Scientist: A binder at this site has to cover nonpolar helix surface while accommodating the charged side chains around it. The target is a carrier domain-containing protein from Mycobacterium sp. shizuoka-1, and the binder is an antibody Fv.

The target sequence is: MGTVDEKMNAAIRSALRLDSSVDLTTLEYHESPGWDSVGHMALVAALELEFDCMLDTDEILEMNSYARITSIMAGHV

The starting design is: VH: EVQLVESGGGLVQPGGSLRLSCAASGFDLFFSIIHWVRQAPGKGLEWVASIIPILDDISYADSVKGRFTISADTSKNTAYLQMNSLRAEDTAVYYCARSGLTLRERQKPYWGQGTLVTVSS VL: DIQMTQSPSSLSASVGDRVTITCRASQSISNNVAWYQQKPGKAPKLLIYSASTLASGVPSRFSGSRSGTDFTLTISSLQPEDFATYYCQQFRYSSGALLTFGQGTKVEIK

Structure prediction before any mutation:
């Protein structure tokens, strides 16, 4: 697990208010507690802050699971 | 129009308390990063505290941890700095500043006019 | 924590002079640097953000540049209204302290 994954995971836990007991790899939009519309806005903000980047509209709309977050953020390393 | 208006400064004895307010207009505090920055007379700018309401994320400078509390009331679009156990070295003009959450907006904070806090016997 | 080391602490210059102020970050911060002008009794005024982008309404005689962790503010031809104190400032969420300022550079009339 590289430094990119550590930053990404920290941002996800902060934005969605998830403690260490939650397995992040199972997260899905509107399935997981806290990942509703407001949680999604917080998630995008946290990721943009951690990576000093700007996510485009397609990326924000497609970001609906942990696997998608990982794939998208790999392009912002 | 974006505006930040600080208030609540004044003269206070060492060990005393003050609460500063930063009333915001022209933008939504919830989607912002709000900073308190202070400047002692004749000195440089010193960051004090920040809050990111959407993330419920708060940070403090070491010099104020345990004595100052930053908060936000998004329904009033106002941020606060509660300052307790004040010391002479806390004497400064206190500015609030706003950064947006986007990359472009984060790098260009907007500043209020400042409010003076004097801690003196 | 990121330290921003600004130099010089003061300088004297004449109208028309080229002025250069330097700020060095203690670690990589990409282009996350702003430059401010401050006059007595006033809030800081943004001049440059993202290391080199001129803020709206700021005269073109102001410019900013980056080389690694070294950041430079240049005033190409100093004007009477430019006598002020200048600060560099970094913002980076993942670096601990969210804002860090250089110590300031007072530009005085010679």
């Amino acid at each position: 697990m590289g430094t990119v994954d550590e930053k990404m995971n920290a941002a996800i836990r902060s934005a969605l208010r998830l403690d260490s007991s939650v397995d992040l790899t199972t997260l899905e939009y509107h399935e997981s507690p806290g990942w509703d519309s407001v949680g999604h806005m917080a998630l995008v903000a946290a990721l943009e802050l951690e990576f000093d980047c700007m996510l485009d509209t397609d990326e924000i709309l497609e970001m609906n699971s942990y696997a998608r977050i990982t794939s998208i953020m790999a392009g912002h390393v | 129009e974006v505006q930040l208006v600080e208030s609540g400064g004044g003269l206070v004895q060492p060990g005393g308390s003050l609460r500063l307010s930063c009333a915001a207009s022209g933008f939504d505090l919830f989607f912002s990063i709000i900073h308190w920055v202070r400047q002692a007379p004749g000195k440089g700018l010193e960051w004090v505290a920040s809050i990111i309401p959407i993330l419920d994320d708060i940070s403090y400078a070491d010099s104020v941890k345990g004595r100052f509390t930053i908060s936000a009331d998004t329904s009033k679009n106002t941020a606060y700095l509660q300052m307790n156990s004040l010391r002479a070295e806390d004497t400064a003009v206190y500015y609030c500043a706003r950064s947006g959450l986007t990359l472009r907006e984060r790098q260009k904070p907007y500043w209020g006019q400042g409010t003076l806090v004097t801690v003196s016997s | 924590d990121i330290q921003m080391t600004q130099s010089p602490s003061s300088l004297s210059a004449s109208v028309g002079d080229r002025v250069t102020i330097t700020c060095r970050a203690s670690q990589s911060i990409s282009n996350n640097v702003a430059w401010y002008q401050q006059k007595p009794g006033k809030a800081p005024k943004l001049l440059i953000y993202s290391a080199s982008t001129l803020a709206s309404g700021v005269p073109s005689r102001f410019s900013g540049s980056r080389s690694g962790t070294d950041f430079t503010l240049t005033i190409s031809s100093l004007q009477p209204e430019d006598f002020a104190t200048y600060y560099c400032q970094q913002f980076r969420y993942s670096s601990g302290a969210l804002l860090t300022f250089g110590q300031g550079t007072k530009v005085e009339i010679k």

Colleague: Every structure and binding effect here is computed, not measured. H: and L: mark the antibody's heavy and light chains, each numbered sequentially, and target residues have no prefix. Each round makes one swap in the template, the best design so far.

Scientist: L:Tyr93, in CDR-L3, lies against Leu49 and Glu50. How does L:Tyr93 to Met fare against the template?

Colleague: It is predicted to fare worse, and the model cannot place the variant reliably. A flexible chain may be a poor substitute for a broad ring over those residues.

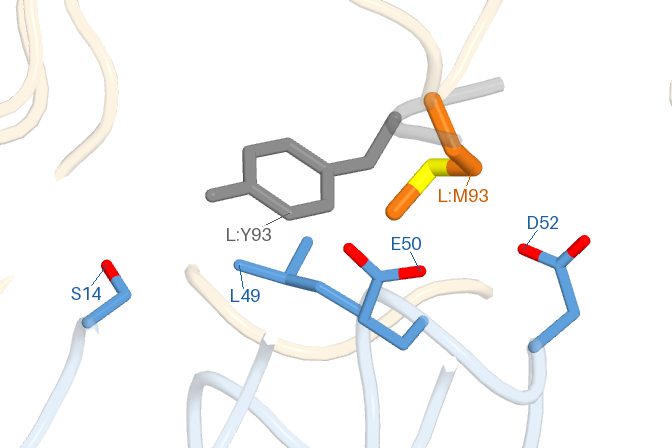
L:Tyr93 to Met is overlaid on the earlier pose near Leu49, Glu50 and Asp52, with the old side chain gray, the new one orange and target residues blue. Dashes in these pictures mark polar contacts in a single prediction; the discussion ignores those that don't recur across predictions.

Scientist: H:Leu55, in CDR-H2, nestles against Ala15, Ala42 and Ala46. What happens with H:Leu55 to Phe?

Colleague: Predicted binding deteriorates sharply, and no dependable pose emerges. The three alanines probably form a shallow seat that fits leucine but not a rigid ring.

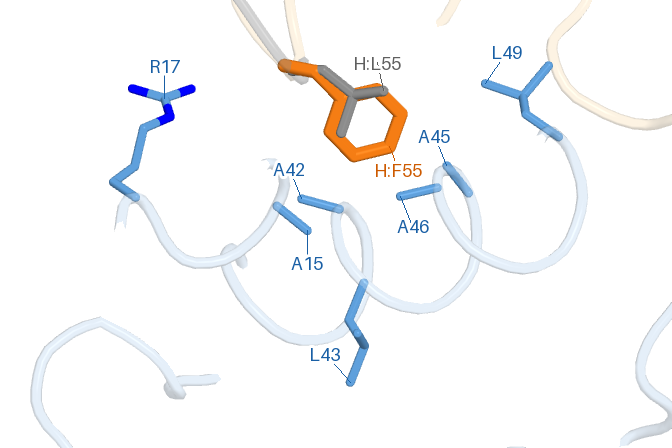
H:Leu55 to Phe is overlaid on the earlier pose near Ala15, Ala42 and Ala46.

Scientist: Its neighbor H:Ile54 touches Met41 and Ala42, and its backbone hydrogen-bonds to Arg17. Imagine H:Ile54 to Met. How would affinity compare?

Colleague: Expected affinity is far lower, with the binding geometry uncertain. Methionine is also nonpolar, so isoleucine's compact, branched shape may be what matters.

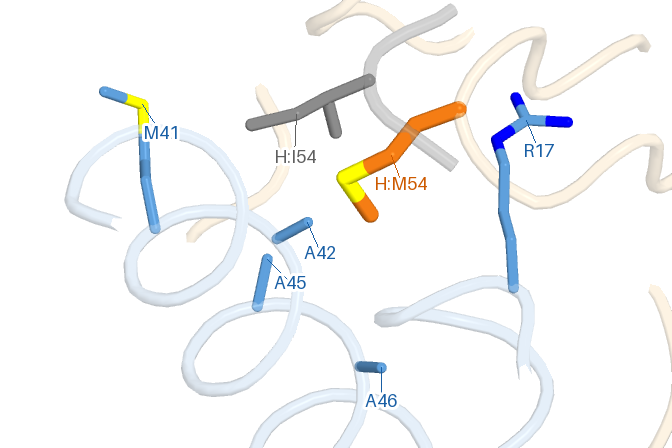
H:Ile54 to Met is shown with Arg17, Met41 and Ala42.

Scientist: H:Phe31, in CDR-H1, rests on Met41. Would H:Phe31 to Tyr strengthen the grip?

Colleague: No, the modelled grip is much weaker, and the placement is unreliable. The added hydroxyl may crowd the site or lose water without finding a partner.

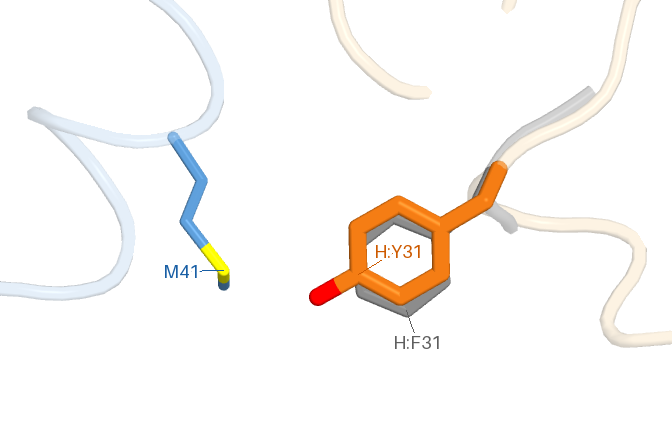
H:Phe31 to Tyr is overlaid on the earlier pose beside Met41.

Scientist: L:Ser94, in CDR-L3, only grazes Glu50. Would L:Ser94 to Pro compromise the hold?

Colleague: Yes, severely in the prediction, and no trustworthy pose results. So faint a contact cannot explain that. Proline restricts the backbone and may distort the loop that presents L:Tyr93.

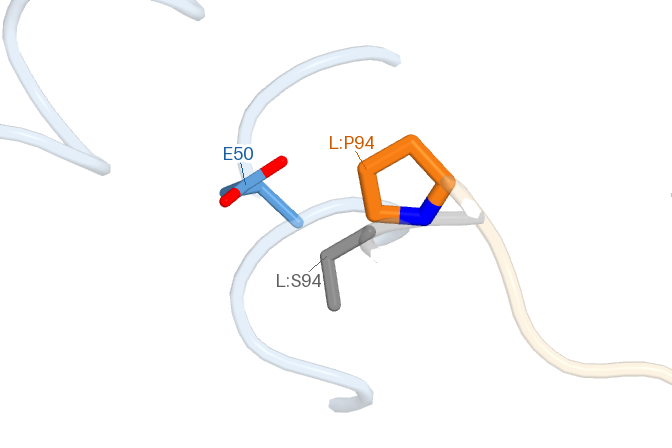
L:Ser94 to Pro is shown beside Glu50.

Scientist: L:Arg92, in the same loop, sits near Lys7, another positive charge. True or false: L:Arg92 to Asn would favor binding.

Colleague: False; it is predicted to disfavor binding strongly, and the docking is uncertain. Removing a like charge should help, so the contacts leave this unexplained.

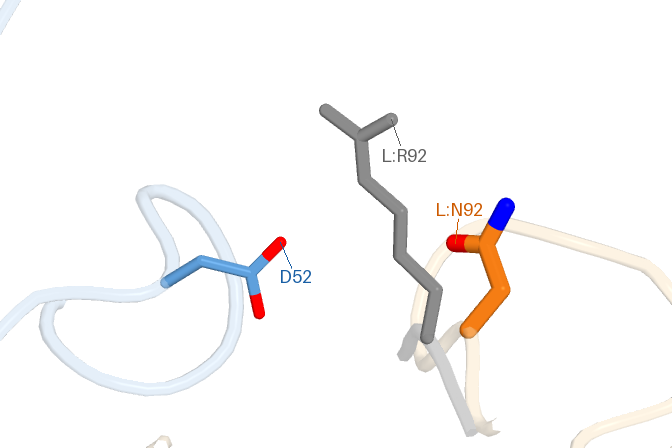
L:Arg92 to Asn is overlaid on the earlier pose near Asp52.

Scientist: H:Arg106, in CDR-H3, leans on Leu49. How does H:Arg106 to Leu fare?

Colleague: Worse, by the prediction, with no secure placement. Arginine can lay its long carbon stem on Leu49 while offering its charge to nearby acids such as Glu48. Leucine probably lacks both the reach and the electrostatic benefit.

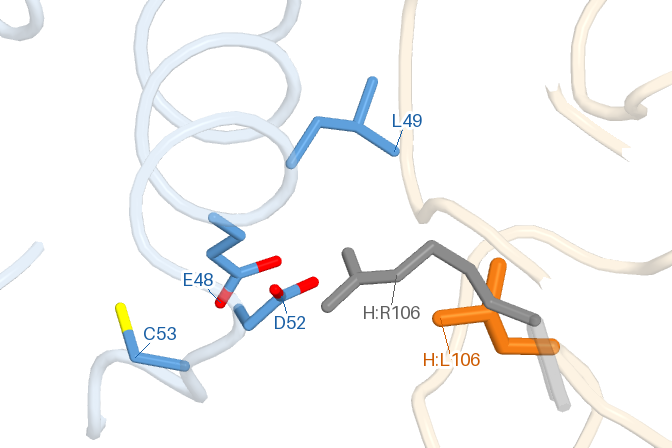
H:Arg106 to Leu is overlaid on the earlier pose near Glu48, Leu49 and Asp52.

Scientist: Back to H:Ile54, on Met41 and Ala42. What happens to binding with H:Ile54 to Leu?

Colleague: Computed binding deteriorates, though less than with methionine, and the pose is again doubtful. Leucine has the same atoms but branches one carbon farther out, which suggests that branching next to the backbone suits this spot.

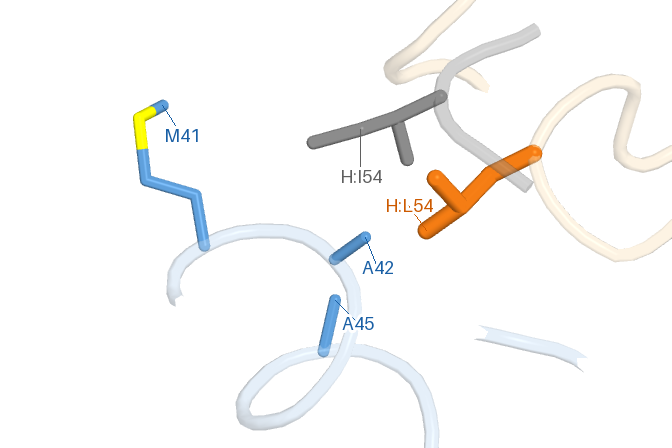
H:Ile54 to Leu is shown with Met41, Ala42 and Ala45.

Scientist: L:Tyr93 still covers Leu49 and Glu50. Imagine L:Tyr93 to Thr. How would affinity compare?

Colleague: Predicted affinity is lower, and the arrangement is unresolved. Threonine offers a hydroxyl but, like methionine, no ring, so the aromatic surface looks important. The starting design remains the template.

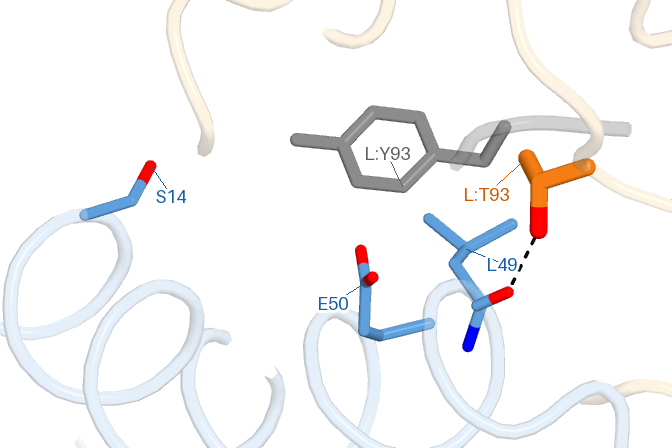
L:Tyr93 to Thr is shown with Ser14, Leu49 and Glu50.

Scientist: H:Leu103, in CDR-H3, contacts Asp52 and Cys53. Would H:Leu103 to His strengthen the grip?

Colleague: Yes, it strengthens predicted binding and joins the template. Histidine keeps Cys53 and trades Asp52 for Met54. A flat, polar ring may suit this target loop, which mixes acidic and sulfur-bearing side chains, better than pure hydrocarbon does.

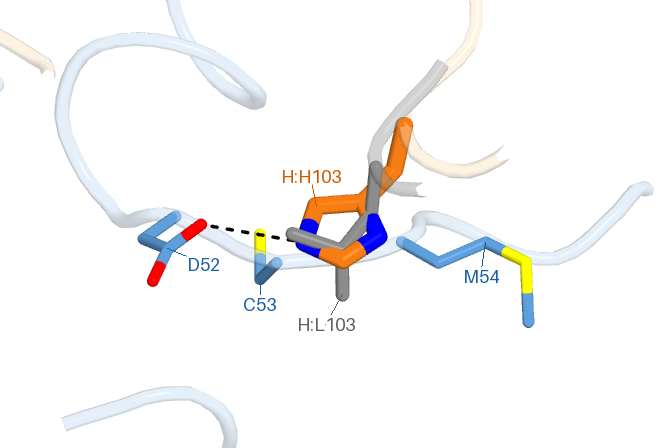
H:Leu103 to His is shown with Asp52, Cys53 and Met54.

Scientist: L:Leu98, in CDR-L3, makes no lasting contact with the target. Would L:Leu98 to Ile compromise the hold?

Colleague: Unlikely; the modelled hold tightens, and the swap is carried forward. Isoleucine has no stable target contact either, so the interface offers no explanation. An indirect effect on the loop is possible.

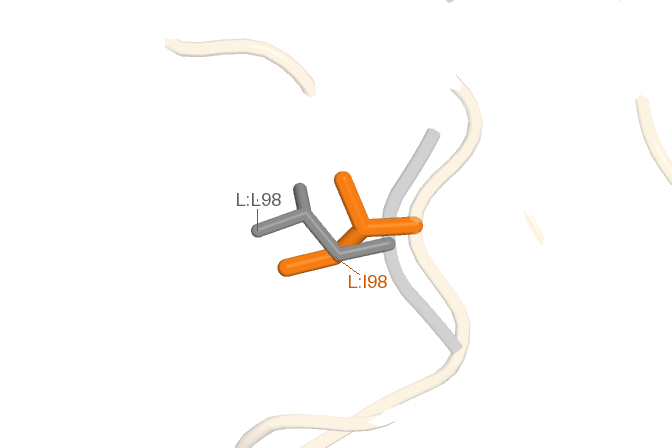
L:Leu98 to Ile is shown, with no target residue close enough to draw.

Scientist: H:Thr102, in CDR-H3, just brushes Glu48. True or false: H:Thr102 to Leu would favor binding.

Colleague: True, and the predicted gain is large, so it enters the template. Leucine settles on Val44 and Ala45, probably covering nonpolar helix surface that threonine leaves unused. Elsewhere, H:Asp56 gains contact with Arg17, hinting that the whole binder seats more snugly.

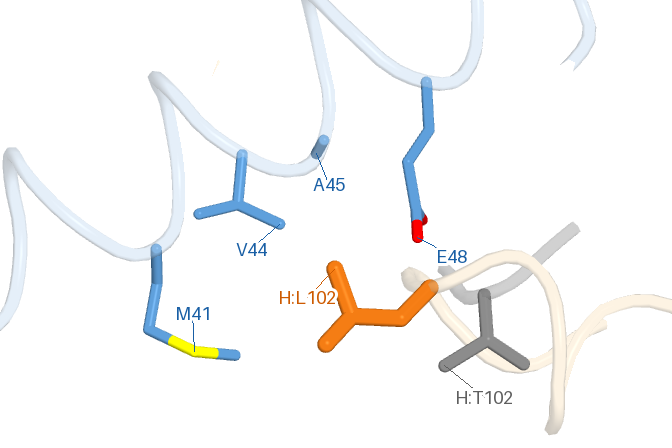
H:Thr102 to Leu is shown with Val44, Ala45 and Glu48.

Scientist: With H:Leu102 now on Val44 and Ala45, how does H:Leu102 to Glu fare?

Colleague: Far worse in the prediction. Glutamate leaves both residues and merely skims Glu48. H:Asp56 loses its packing and salt bridge with Arg17, and H:His103 loses a backbone hydrogen bond to Glu48. A carboxylate probably suits neither the greasy patch nor the neighboring acid.

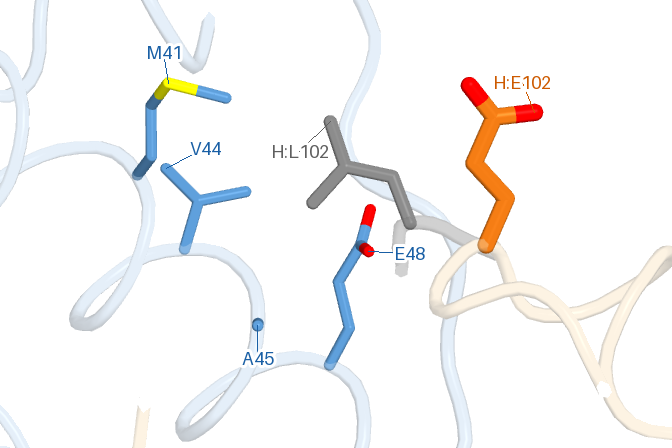
H:Leu102 to Glu is shown with Val44, Ala45 and Glu48.

Scientist: In this template, H:Ile54 touches Val38 as well as Met41 and Ala42, and still bonds to Arg17. What happens with H:Ile54 to Gln?

Colleague: Modelled binding deteriorates steeply. The backbone bond and the Ala42 contact survive, but Val38 and Met41 are lost. H:Phe30 also leaves Val38, H:Asp56 stops packing against Arg17, and H:Arg106 loses a salt bridge to Glu48. Together with methionine and leucine, this suggests that the position needs both isoleucine's shape and its nonpolar character.

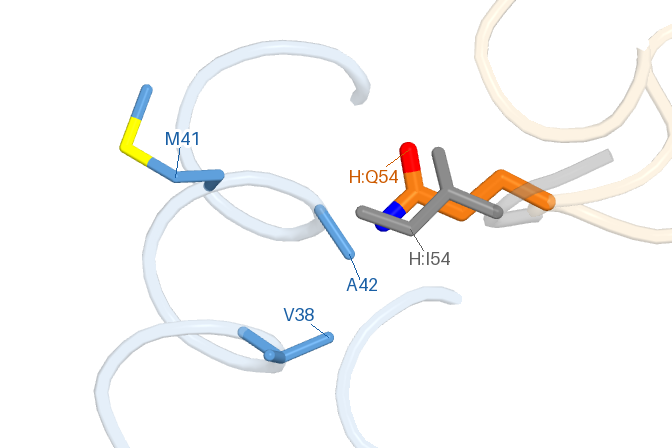
H:Ile54 to Gln is shown with Val38, Met41 and Ala42.

Scientist: L:Ser30, in CDR-L1, hydrogen-bonds to Asp52. Imagine L:Ser30 to Arg. How would affinity compare?

Colleague: Expected affinity is roughly unchanged, so the template keeps serine. Arginine lies against Asp52, forms a salt bridge with it and hydrogen-bonds to its backbone. The cost of dehydrating the charges and ordering a long side chain may cancel those gains.

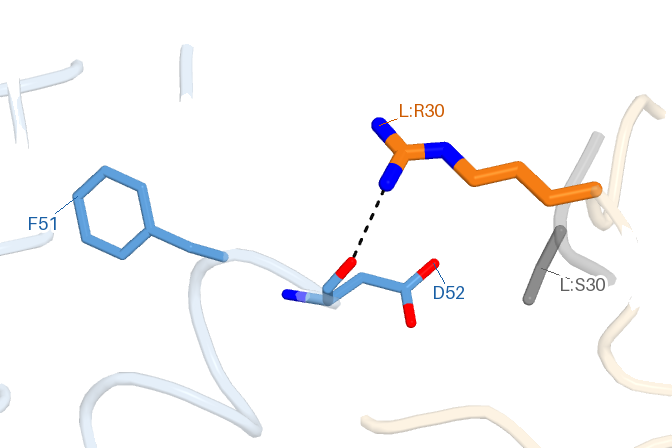
L:Ser30 to Arg is shown with Phe51 and Asp52.

Scientist: Consider L:Tyr93 again, against Leu49 and Glu50. Would L:Tyr93 to Ala strengthen the grip?

Colleague: No, the computed grip weakens. Alanine touches Asp52 instead, and L:Asn32 loses its hydrogen bond to that residue. As with methionine and threonine, the likely cost is the missing ring over Leu49 and Glu50.

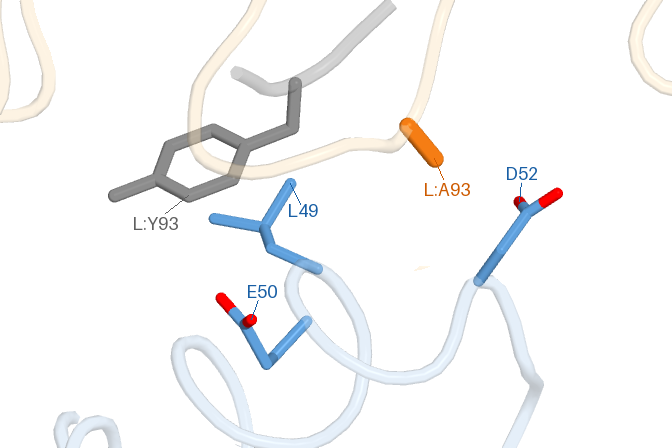
L:Tyr93 to Ala is shown with Leu49, Glu50 and Asp52.

Scientist: H:Leu101, in CDR-H3, sits on Ala45. Would H:Leu101 to Tyr compromise the hold?

Colleague: Yes, the predicted loss is large. Tyrosine finds no lasting contact, H:Leu102 gives up Val44 and picks up Leu49, and H:Asp56 loses its packing and salt bridge with Arg17. The ring probably cannot fill leucine's place, and the loop shifts.

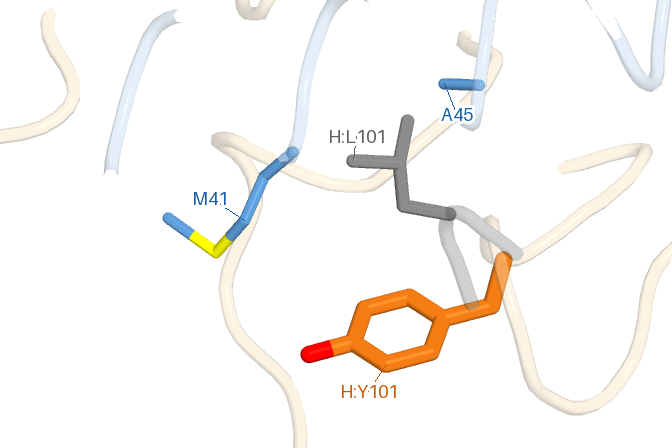
H:Leu101 to Tyr is shown with Met41 and Ala45.

Scientist: Take the same leucine on Ala45. True or false: H:Leu101 to Asn would favor binding.

Colleague: False; it is predicted to disfavor binding heavily. Asparagine also fails to stay on the target, and the same links to Val44 and Arg17 disappear. It is close to leucine in size, so bulk alone cannot explain both results. A well-fitting aliphatic side chain here seems to support its neighbors.

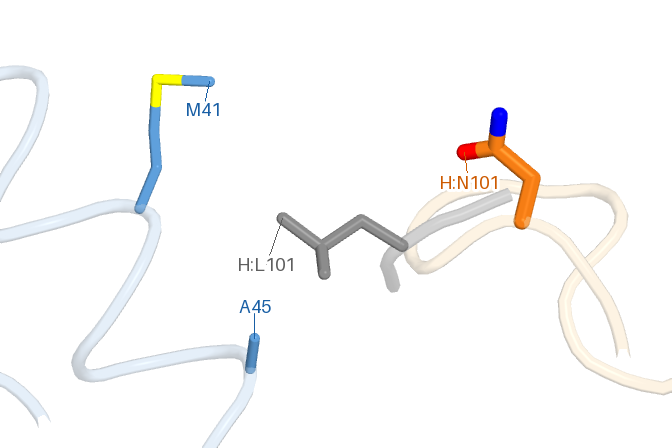
H:Leu101 to Asn is shown with Met41 and Ala45.

Scientist: Which design is best overall?

Colleague: The one carrying H:Leu103 to His, L:Leu98 to Ile and H:Thr102 to Leu. It is predicted to bind far better than the start, and its interface is modelled with confidence.

Its sequence is: VH: EVQLVESGGGLVQPGGSLRLSCAASGFDLFFSIIHWVRQAPGKGLEWVASIIPILDDISYADSVKGRFTISADTSKNTAYLQMNSLRAEDTAVYYCARSGLLHRERQKPYWGQGTLVTVSS VL: DIQMTQSPSSLSASVGDRVTITCRASQSISNNVAWYQQKPGKAPKLLIYSASTLASGVPSRFSGSRSGTDFTLTISSLQPEDFATYYCQQFRYSSGAILTFGQGTKVEIK

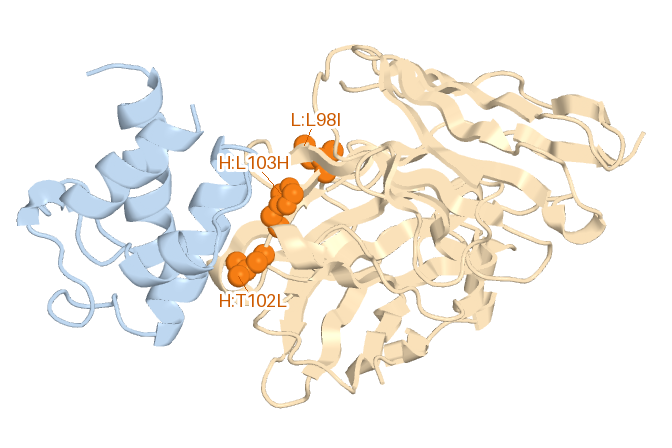
The final complex shows the target in pale blue and the binder in pale orange, with side chains that differ from the start as orange spheres.

Scientist: What does this target want from a binder?

Colleague: The predictions favor closely fitted nonpolar side chains along the helix from Val38 to Ala46. That means phenylalanine at H:31 on Met41, isoleucine at H:54, and leucines at H:55, H:101 and H:102, the last covering Val44 and Ala45. Farther along, they favor an aromatic ring at L:93 over Leu49 and Glu50, and histidine at H:103 against Cys53 and Met54.

Around that core, the best model pairs H:Asp56 with Arg17 and H:Arg106 with Glu48, while L:Ser30 and L:Asn32 hydrogen-bond to Asp52. Another salt bridge at Asp52 brings no clear predicted gain. Arginine at L:92 and isoleucine at L:98 are favored too, though their contacts do not show why.

The predictions argue against polar or charged groups on the nonpolar helix face, rings at H:55 or H:101, and proline at L:94. Even conservative swaps at H:31 and H:54 lower the expected affinity, so shape appears to matter here as well as hydrophobicity.